Minibinder designs against a Bacillales DNA-binding protein

The target is a DNA-binding protein from Bacillales, or possibly one domain of it.

Target sequence: MQRTVITPPEAAEFLGIHKETVYIMCRTNRLPHFRVGKKIYFRVDSLNEWINKQINESVQPINEEEA

Starting minibinder, 91 residues: MRVETIVRALRQGNVSPDLLAHMAESLLRRYGRLLTPAERRTLERLRREAAALDEMPPNDEAANRENDRVEREMLPVAVKANRRYRAAAAQ

Structure prediction before any mutation:
């Protein structure tokens, strides 16, 4: 499994979004992250899992009971 | 970054050093005309201090305490900028 840890500017580049959005999403618990002290970090494998979830949510689920 | 969002984050606390530097930069860039020269000098110092804290090793205790101080010093400047912005918008 990919265990690479990246910073908010690197996560913004990885996701293709503005750094400000990364900060806001972290503070509103909408993007998987962790802290070491005051600093915010991301596991690349966790971001990839999150991306997959966003992709799946953008298409209609076949099983309606789980939506 | 909108001053309302900055004030909210600073009141909530636990703001990462890189975000603190970004906030100070935003206040200067977007709201600088609402700030006194002394307030602008304070924000320039806080921006530099936050940027330096971002270069420190993670979970350094002294750096964490300094991060809290930067938050405490930035909040009143952000609050004043917000108040002045709202007052100007009401005119």
């Amino acid at each position: 499994m990919q265990r690479t840890v990246i910073t908010p500017p690197e996560a913004a580049e990885f996701l293709g979004i503005h750094k400000e959005t990364v900060y806001i999403m972290c503070r509103t618990n909408r993007l998987p992250h962790f802290r070491v002290g005051k600093k915010i970090y991301f596991r690349v494998d966790s971001l990839n899992e999150w991306i997959n979830k966003q992709i799946n949510e953008s298409v209609q689920p076949i099983n309606e009971e789980e939506a | 970054m909108r001053v309302e969002t900055i004030v909210r984050a600073l009141r909530q606390g636990n703001v990462s050093p890189d975000l603190l530097a970004h906030m100070a930069e935003s206040l200067l860039r977007r709201y600088g005309r609402l700030l006194t020269p002394a307030e602008r000098r304070t924000l320039e110092r806080l921006r530099r201090e936050a940027a330096a804290l971002d270069e420190m090793p993670p979970n350094d205790e002294a750096a964490n305490r300094e991060n809290d101080r930067v938050e405490r010093e930035m909040l009143p400047v952000a609050v004043k900028a917000n108040r002045r912005y709202r007052a100007a918008a009401a005119q």

The target site has a helical part (Pro8, Pro9, Lys19, Glu20, Tyr23 and Arg27) and a strand part (Arg35, Val36, Lys39, Ile40 and Tyr41), with Gly37 and Lys38 in the loop between the strands. All structures and binding effects here are computed rather than measured.

1. The first design combines H22Y, M23I and A51K. Binder His22, in helix 2, hydrogen-bonds to target Glu20 and rests against it, while binder Met23 and Ala51 make no stable target contact. The combination is expected to enhance affinity and becomes the current lead. Tyr22 keeps both interactions with Glu20 and also lies against target His18, Lys19 and Tyr23. The other two positions stay off the interface. The larger ring plausibly covers more of the helical surface while remaining able to hydrogen-bond, though its contribution is not isolated.

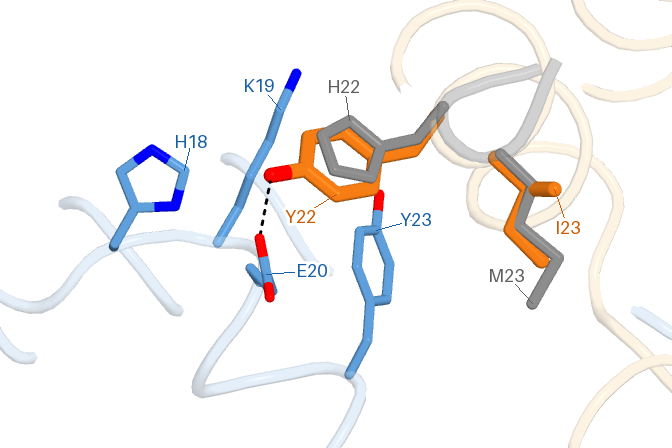
H22Y and M23I with target His18, Lys19, Glu20 and Tyr23; old side chains are gray, new ones orange and target residues blue. In every panel, a dashed line is a polar contact in that particular model; the discussion ignores those that don't recur across predictions.

2. V15N changes a binder loop valine that only grazes target Arg27. The design scores below the current lead. Asn15 finds no stable partner, and neighboring hydrogen bonds disappear: those from the binder's Gly13 and Asn14 backbones to Arg27, and from the Asn14 side chain to target Arg35. Valine may help hold this loop in shape.

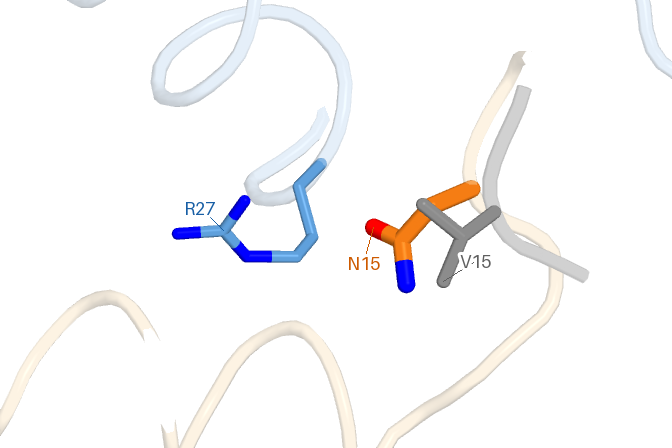
V15N with target Arg27.

3. E55Y replaces a glutamate in binder helix 3 that brushes target Lys39. The change is predicted to be neutral and is not kept. Tyrosine makes equally marginal contact, suggesting that neither the charge nor the ring contributes much here.

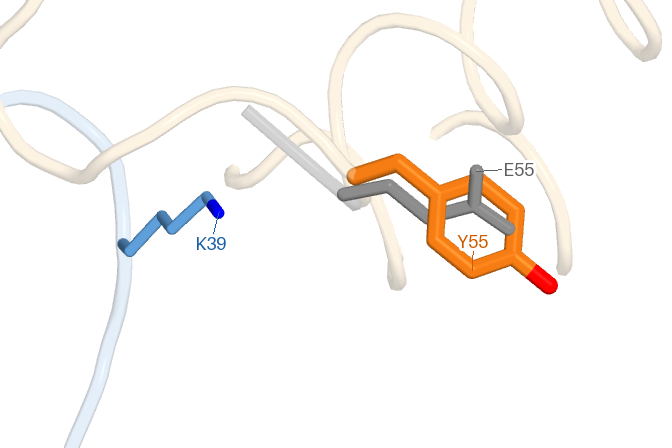
E55Y with target Lys39.

4. D68Q changes the aspartate in binder helix 4 that forms a salt bridge with target Lys38. The modelled interaction gets much weaker, and the binder can no longer be placed reliably. Glutamine is longer and uncharged, so loss of the ion pair is a likely cause.

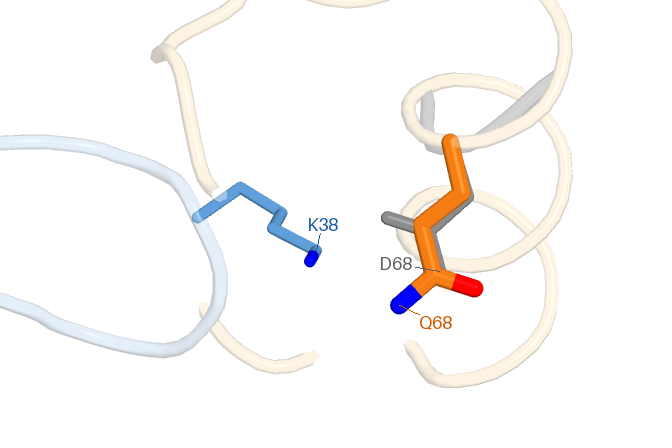
D68Q, overlaid on the current lead's pose, with target Lys38.

5. N67W replaces a helix 4 asparagine that sits against target Lys38. The design scores far below the current lead. Trp67 still touches Lys38, but binder Pro58 loses target Tyr41, and binder Asn59 loses target Val36. Accommodating the bulky indole may push that binder loop away from the strands.

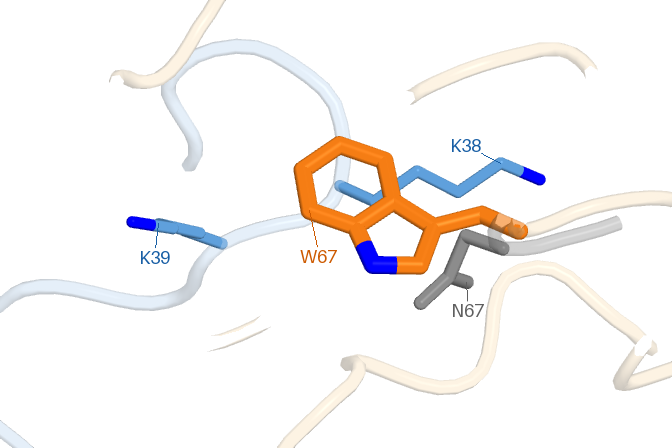
N67W with target Lys38 and Lys39.

6. D68K puts lysine in place of binder Asp68, the salt-bridge partner of target Lys38. It is predicted to be strongly deleterious, and no dependable binding pose emerges. The reversed charge probably repels Lys38. Together with D68Q, this points to a need for an acidic side chain.

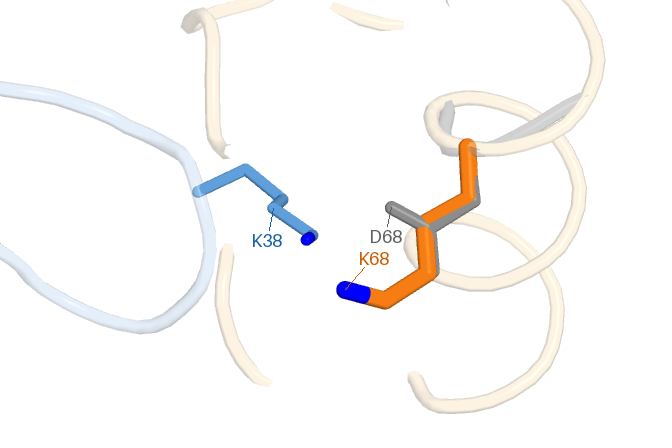
D68K, overlaid on the current lead's pose, with target Lys38.

7. A81L changes an alanine in binder helix 4 that has no stable target contact. The design outperforms the current lead in silico and replaces it, carrying H22Y, M23I, A51K and A81L forward. Leu81 is also off the interface, so contacts do not explain the gain. Better packing or helix stability within the binder is one possibility.

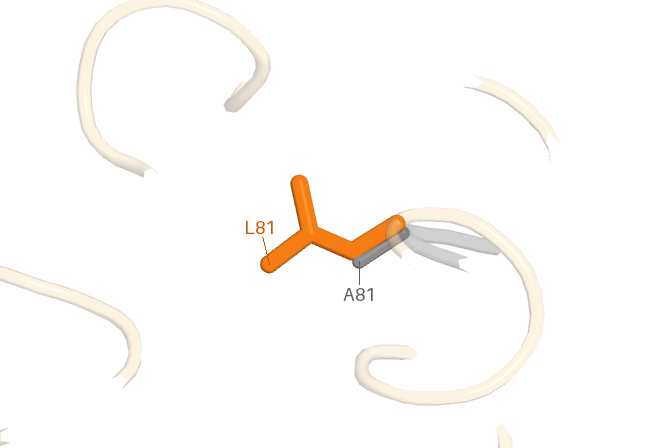
A81L, with no target residue near enough to draw.

8. This design combines M1H, A9E and N64W. Binder Met1 and Ala9 rest on target Glu20 and Arg27 respectively, each with a backbone hydrogen bond, and binder Asn64 touches target Lys38. The set is expected to reduce affinity sharply. Glu9 forms a salt bridge with Arg27 and Trp64 covers target Gly37 and Lys38, but both backbone bonds are gone, although His1 still touches Glu20. Binder Gln12 now leans on Arg27, while binder Asn14 loses its backbone bond there and binder Tyr22 parts from target Tyr23. The new contacts apparently cannot repay these losses, and no single change can be blamed.

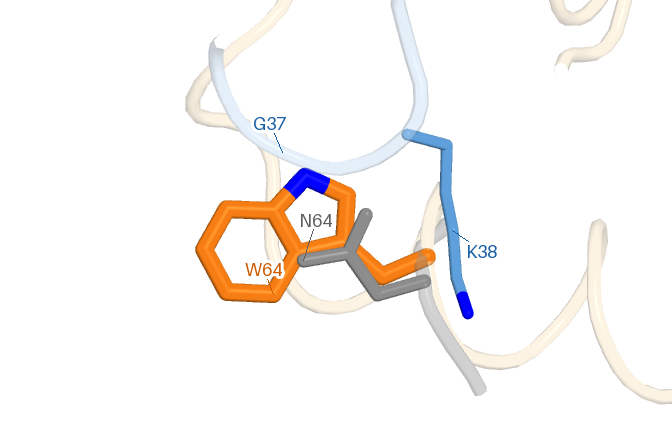
N64W with target Gly37 and Lys38.

9. E4S, Q12E and N14D come together. In the binder, Glu4 has no stable target contact, Gln12 hydrogen-bonds to target Arg27, and Asn14 bonds to target Arg27 and Arg35. The design scores about level with the current lead and is not kept. Glu12 forms a salt bridge with Arg27, and Asp14 pairs with target Arg35 and Lys38 while preserving its backbone bonds. The cost of stripping water from these charges may offset their attraction.

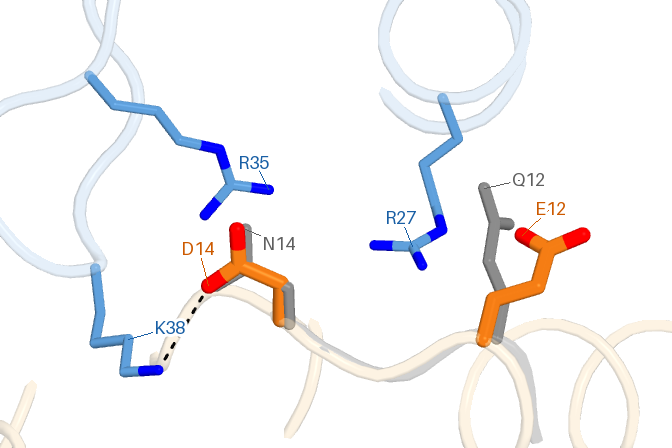
N14D and Q12E with target Arg27, Arg35 and Lys38.

10. N64H replaces binder Asn64, which lies in helix 4 against target Lys38. The modelled interaction gets weaker. His64 keeps that contact and binder Pro58 gains one with target Lys39, so the contacts offer no clear explanation. A ring may fit less comfortably here than a small amide.

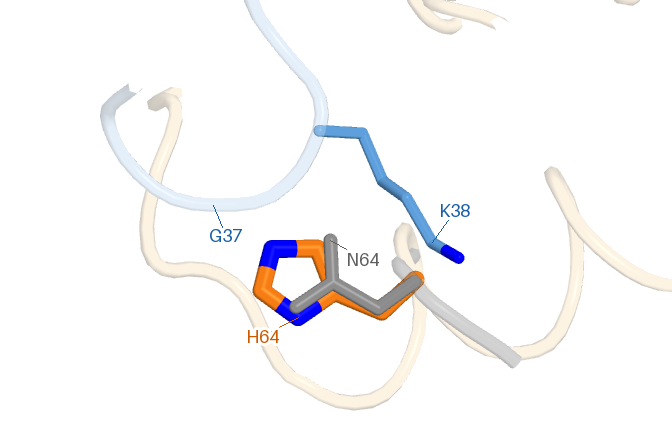
N64H with target Gly37 and Lys38.

11. This design makes Q12M, P17Y and Y22I. Binder Gln12 hydrogen-bonds to target Arg27, and binder Pro17 rests on target Lys38 and Lys39. Binder Tyr22 touches target Lys19, Glu20 and Tyr23, with a hydrogen bond to Glu20. The design underperforms badly in silico, leaving its placement uncertain. Removing two hydrogen-bonding side chains and replacing a compact proline with a large ring could each contribute.

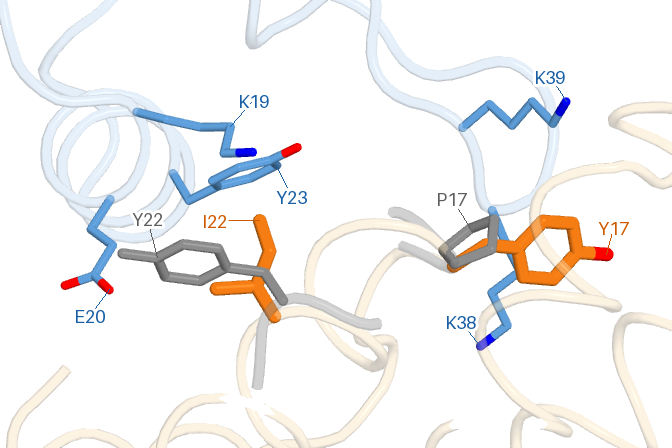
Y22I and P17Y with target Lys19, Glu20, Tyr23, Lys38 and Lys39.

12. Y22R changes only the binder tyrosine that spans target Lys19, Glu20 and Tyr23. It is expected to reduce affinity greatly, and no trustworthy complex results. Arginine could in principle pair with Glu20, but it lacks the aromatic ring and brings positive charge near Lys19. This patch seems to favor ring packing over a simple charge match.

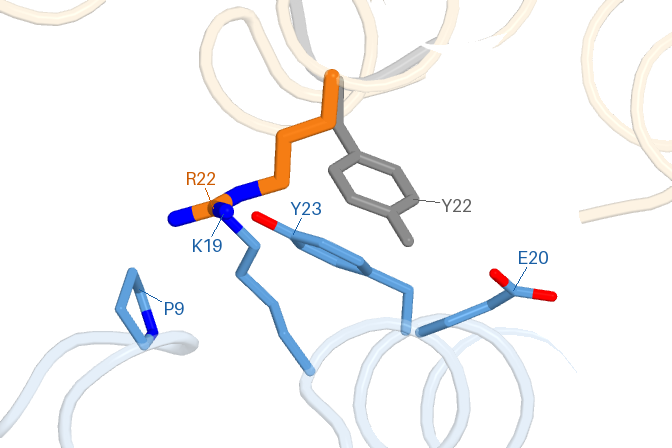
Y22R, overlaid on the current lead's pose, with target Pro9, Lys19, Glu20 and Tyr23.

13. N14Q, Y22R and E55W are combined. Binder Asn14 bonds to target Arg27 and Arg35, binder Tyr22 covers the patch around target Glu20, and binder Glu55 skims target Lys39. The design scores far below the current lead and has no reliable pose. Y22R alone does comparable damage, so little can be learned about the other two changes.

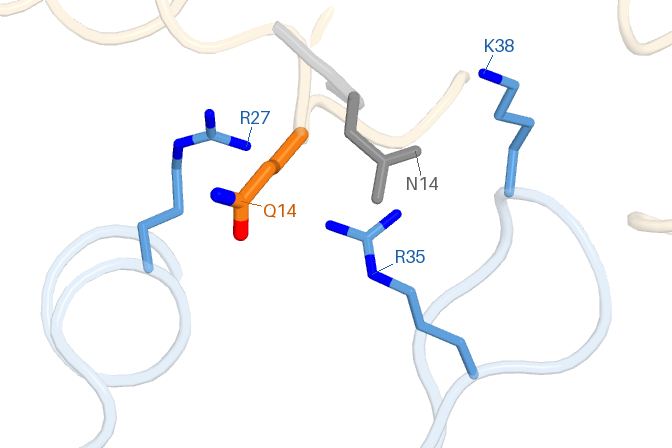
N14Q, overlaid on the current lead's pose, with target Arg27, Arg35 and Lys38.

14. N67E places glutamate where binder Asn67 touches target Lys38. The change is predicted to be deleterious. Glu67 lies against Lys38 without forming a salt bridge. Binder Asn64 loses its contact with that lysine, and binder Asn14 loses its side-chain bond to target Arg35. As with tryptophan, a larger residue here may disturb the surrounding fit.

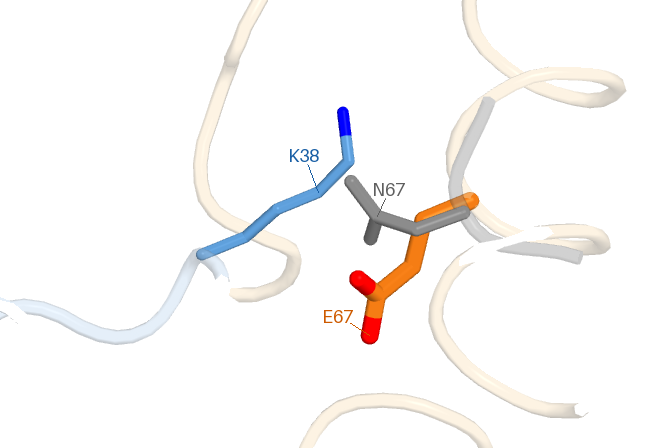
N67E with target Lys38.

15. D54I changes an aspartate in binder helix 3 whose backbone hydrogen-bonds to target Lys39. The modelled interaction is essentially unchanged, and the current lead stays. Ile54 keeps the bond, which probably explains the tolerance, since a backbone contact need not depend on the side chain. Elsewhere, binder Asp18 gains contact with target Pro8 and loses its hydrogen bond to target Tyr23.

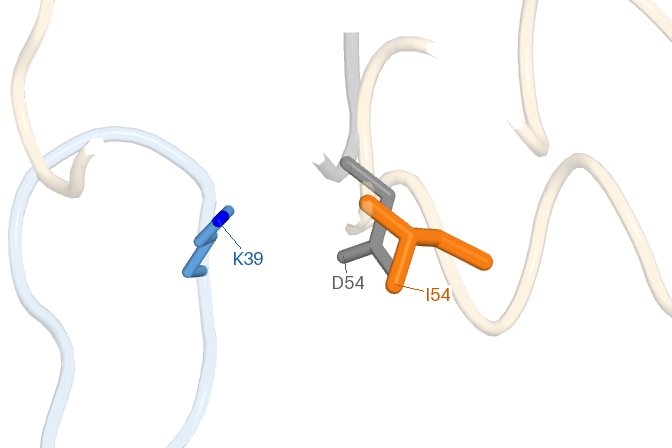
D54I with target Lys39.

16. L19I swaps a leucine in binder helix 2, seated against target Tyr23, for its isomer. The change is predicted to be highly deleterious, and the binding mode becomes uncertain. Isoleucine branches closer to the backbone, which may spoil the fit against Tyr23 or unsettle the helix.

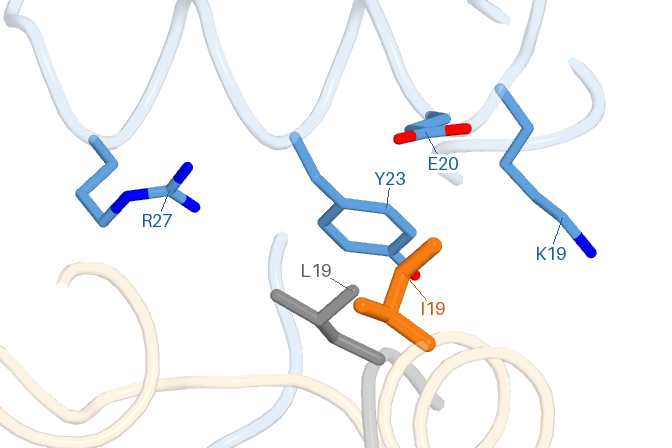
L19I with target Lys19, Glu20, Tyr23 and Arg27.

17. This design combines D18M, Y22E and P58V. Binder Asp18 touches and hydrogen-bonds to target Tyr23, binder Tyr22 spans target Lys19, Glu20 and Tyr23, and binder Pro58 rests on target Val36. The modelled interaction gets far weaker, with no convincing pose. Possible causes include the lost hydrogen bond and ring, an acid placed beside Glu20, and a looser loop, but their shares cannot be separated.

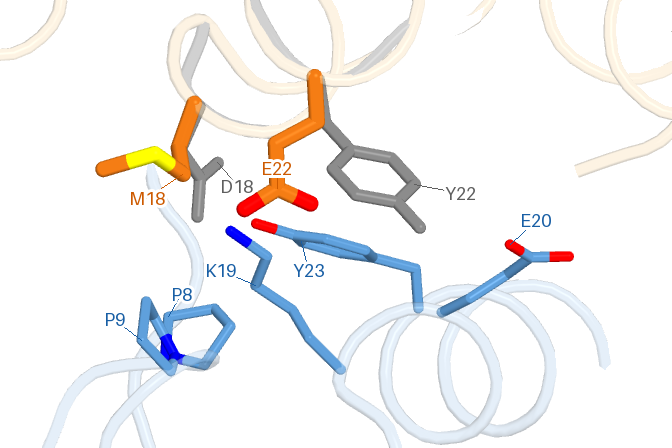
Y22E and D18M, overlaid on the current lead's pose, with target Pro8, Pro9, Lys19, Glu20 and Tyr23.

18. M1E replaces the binder's first residue, which lies against target Glu20 and bonds to it through the backbone. The design underperforms by a wide margin in silico. Glu1 retains both contacts but puts its negative charge close to that of Glu20. Binder Asn14 loses its backbone bond to target Arg27, and binder Tyr22 leaves target Tyr23, suggesting that repulsion shifts the wider interface.

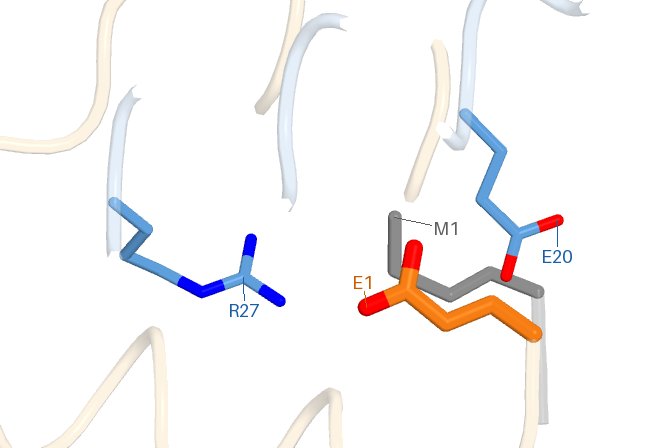
M1E with target Glu20 and Arg27.

The best design overall is design 7, which carries H22Y, M23I, A51K and A81L. It scores above the starting minibinder, and its interface is predicted with confidence.

Final sequence: MRVETIVRALRQGNVSPDLLAYIAESLLRRYGRLLTPAERRTLERLRREAKALDEMPPNDEAANRENDRVEREMLPVAVKLNRRYRAAAAQ

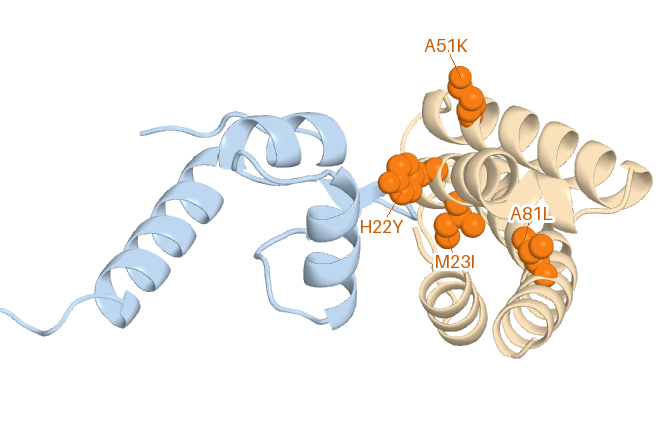
The whole final complex, with the target pale blue, the binder pale orange and side chains that differ from the start as orange spheres.

On the target's helical patch, the predictions favor a hydrogen-bonding aromatic, tyrosine, at binder position 22, spanning target Lys19, Glu20 and Tyr23. Binder Leu19 and Asp18 also meet Tyr23, and leucine's exact shape appears to matter. Target Arg27 and Arg35 are held by hydrogen bonds from binder positions 9 and 12 to 14, many through the backbone and apparently supported by binder Val15. Amides or acids at 12 and 14 score alike in the combination tried.

At target Lys38, the predictions favor aspartate at binder position 68, with compact asparagines at 64 and 67. Binder Pro17, Pro58 and Asn59 add packing around the target's strands and loop. Binder positions 54 and 55 tolerate the replacements tried, and leucine is preferred to alanine at 81, away from the interface.

The predictions argue against neutralizing or reversing the charge at binder position 68, enlarging 64 or 67, and using asparagine at 15, isoleucine at 19 or arginine at 22. They also disfavor placing an acid beside target Glu20. Although the site is rich in basic residues, none of the designs that add salt bridges brings a predicted gain.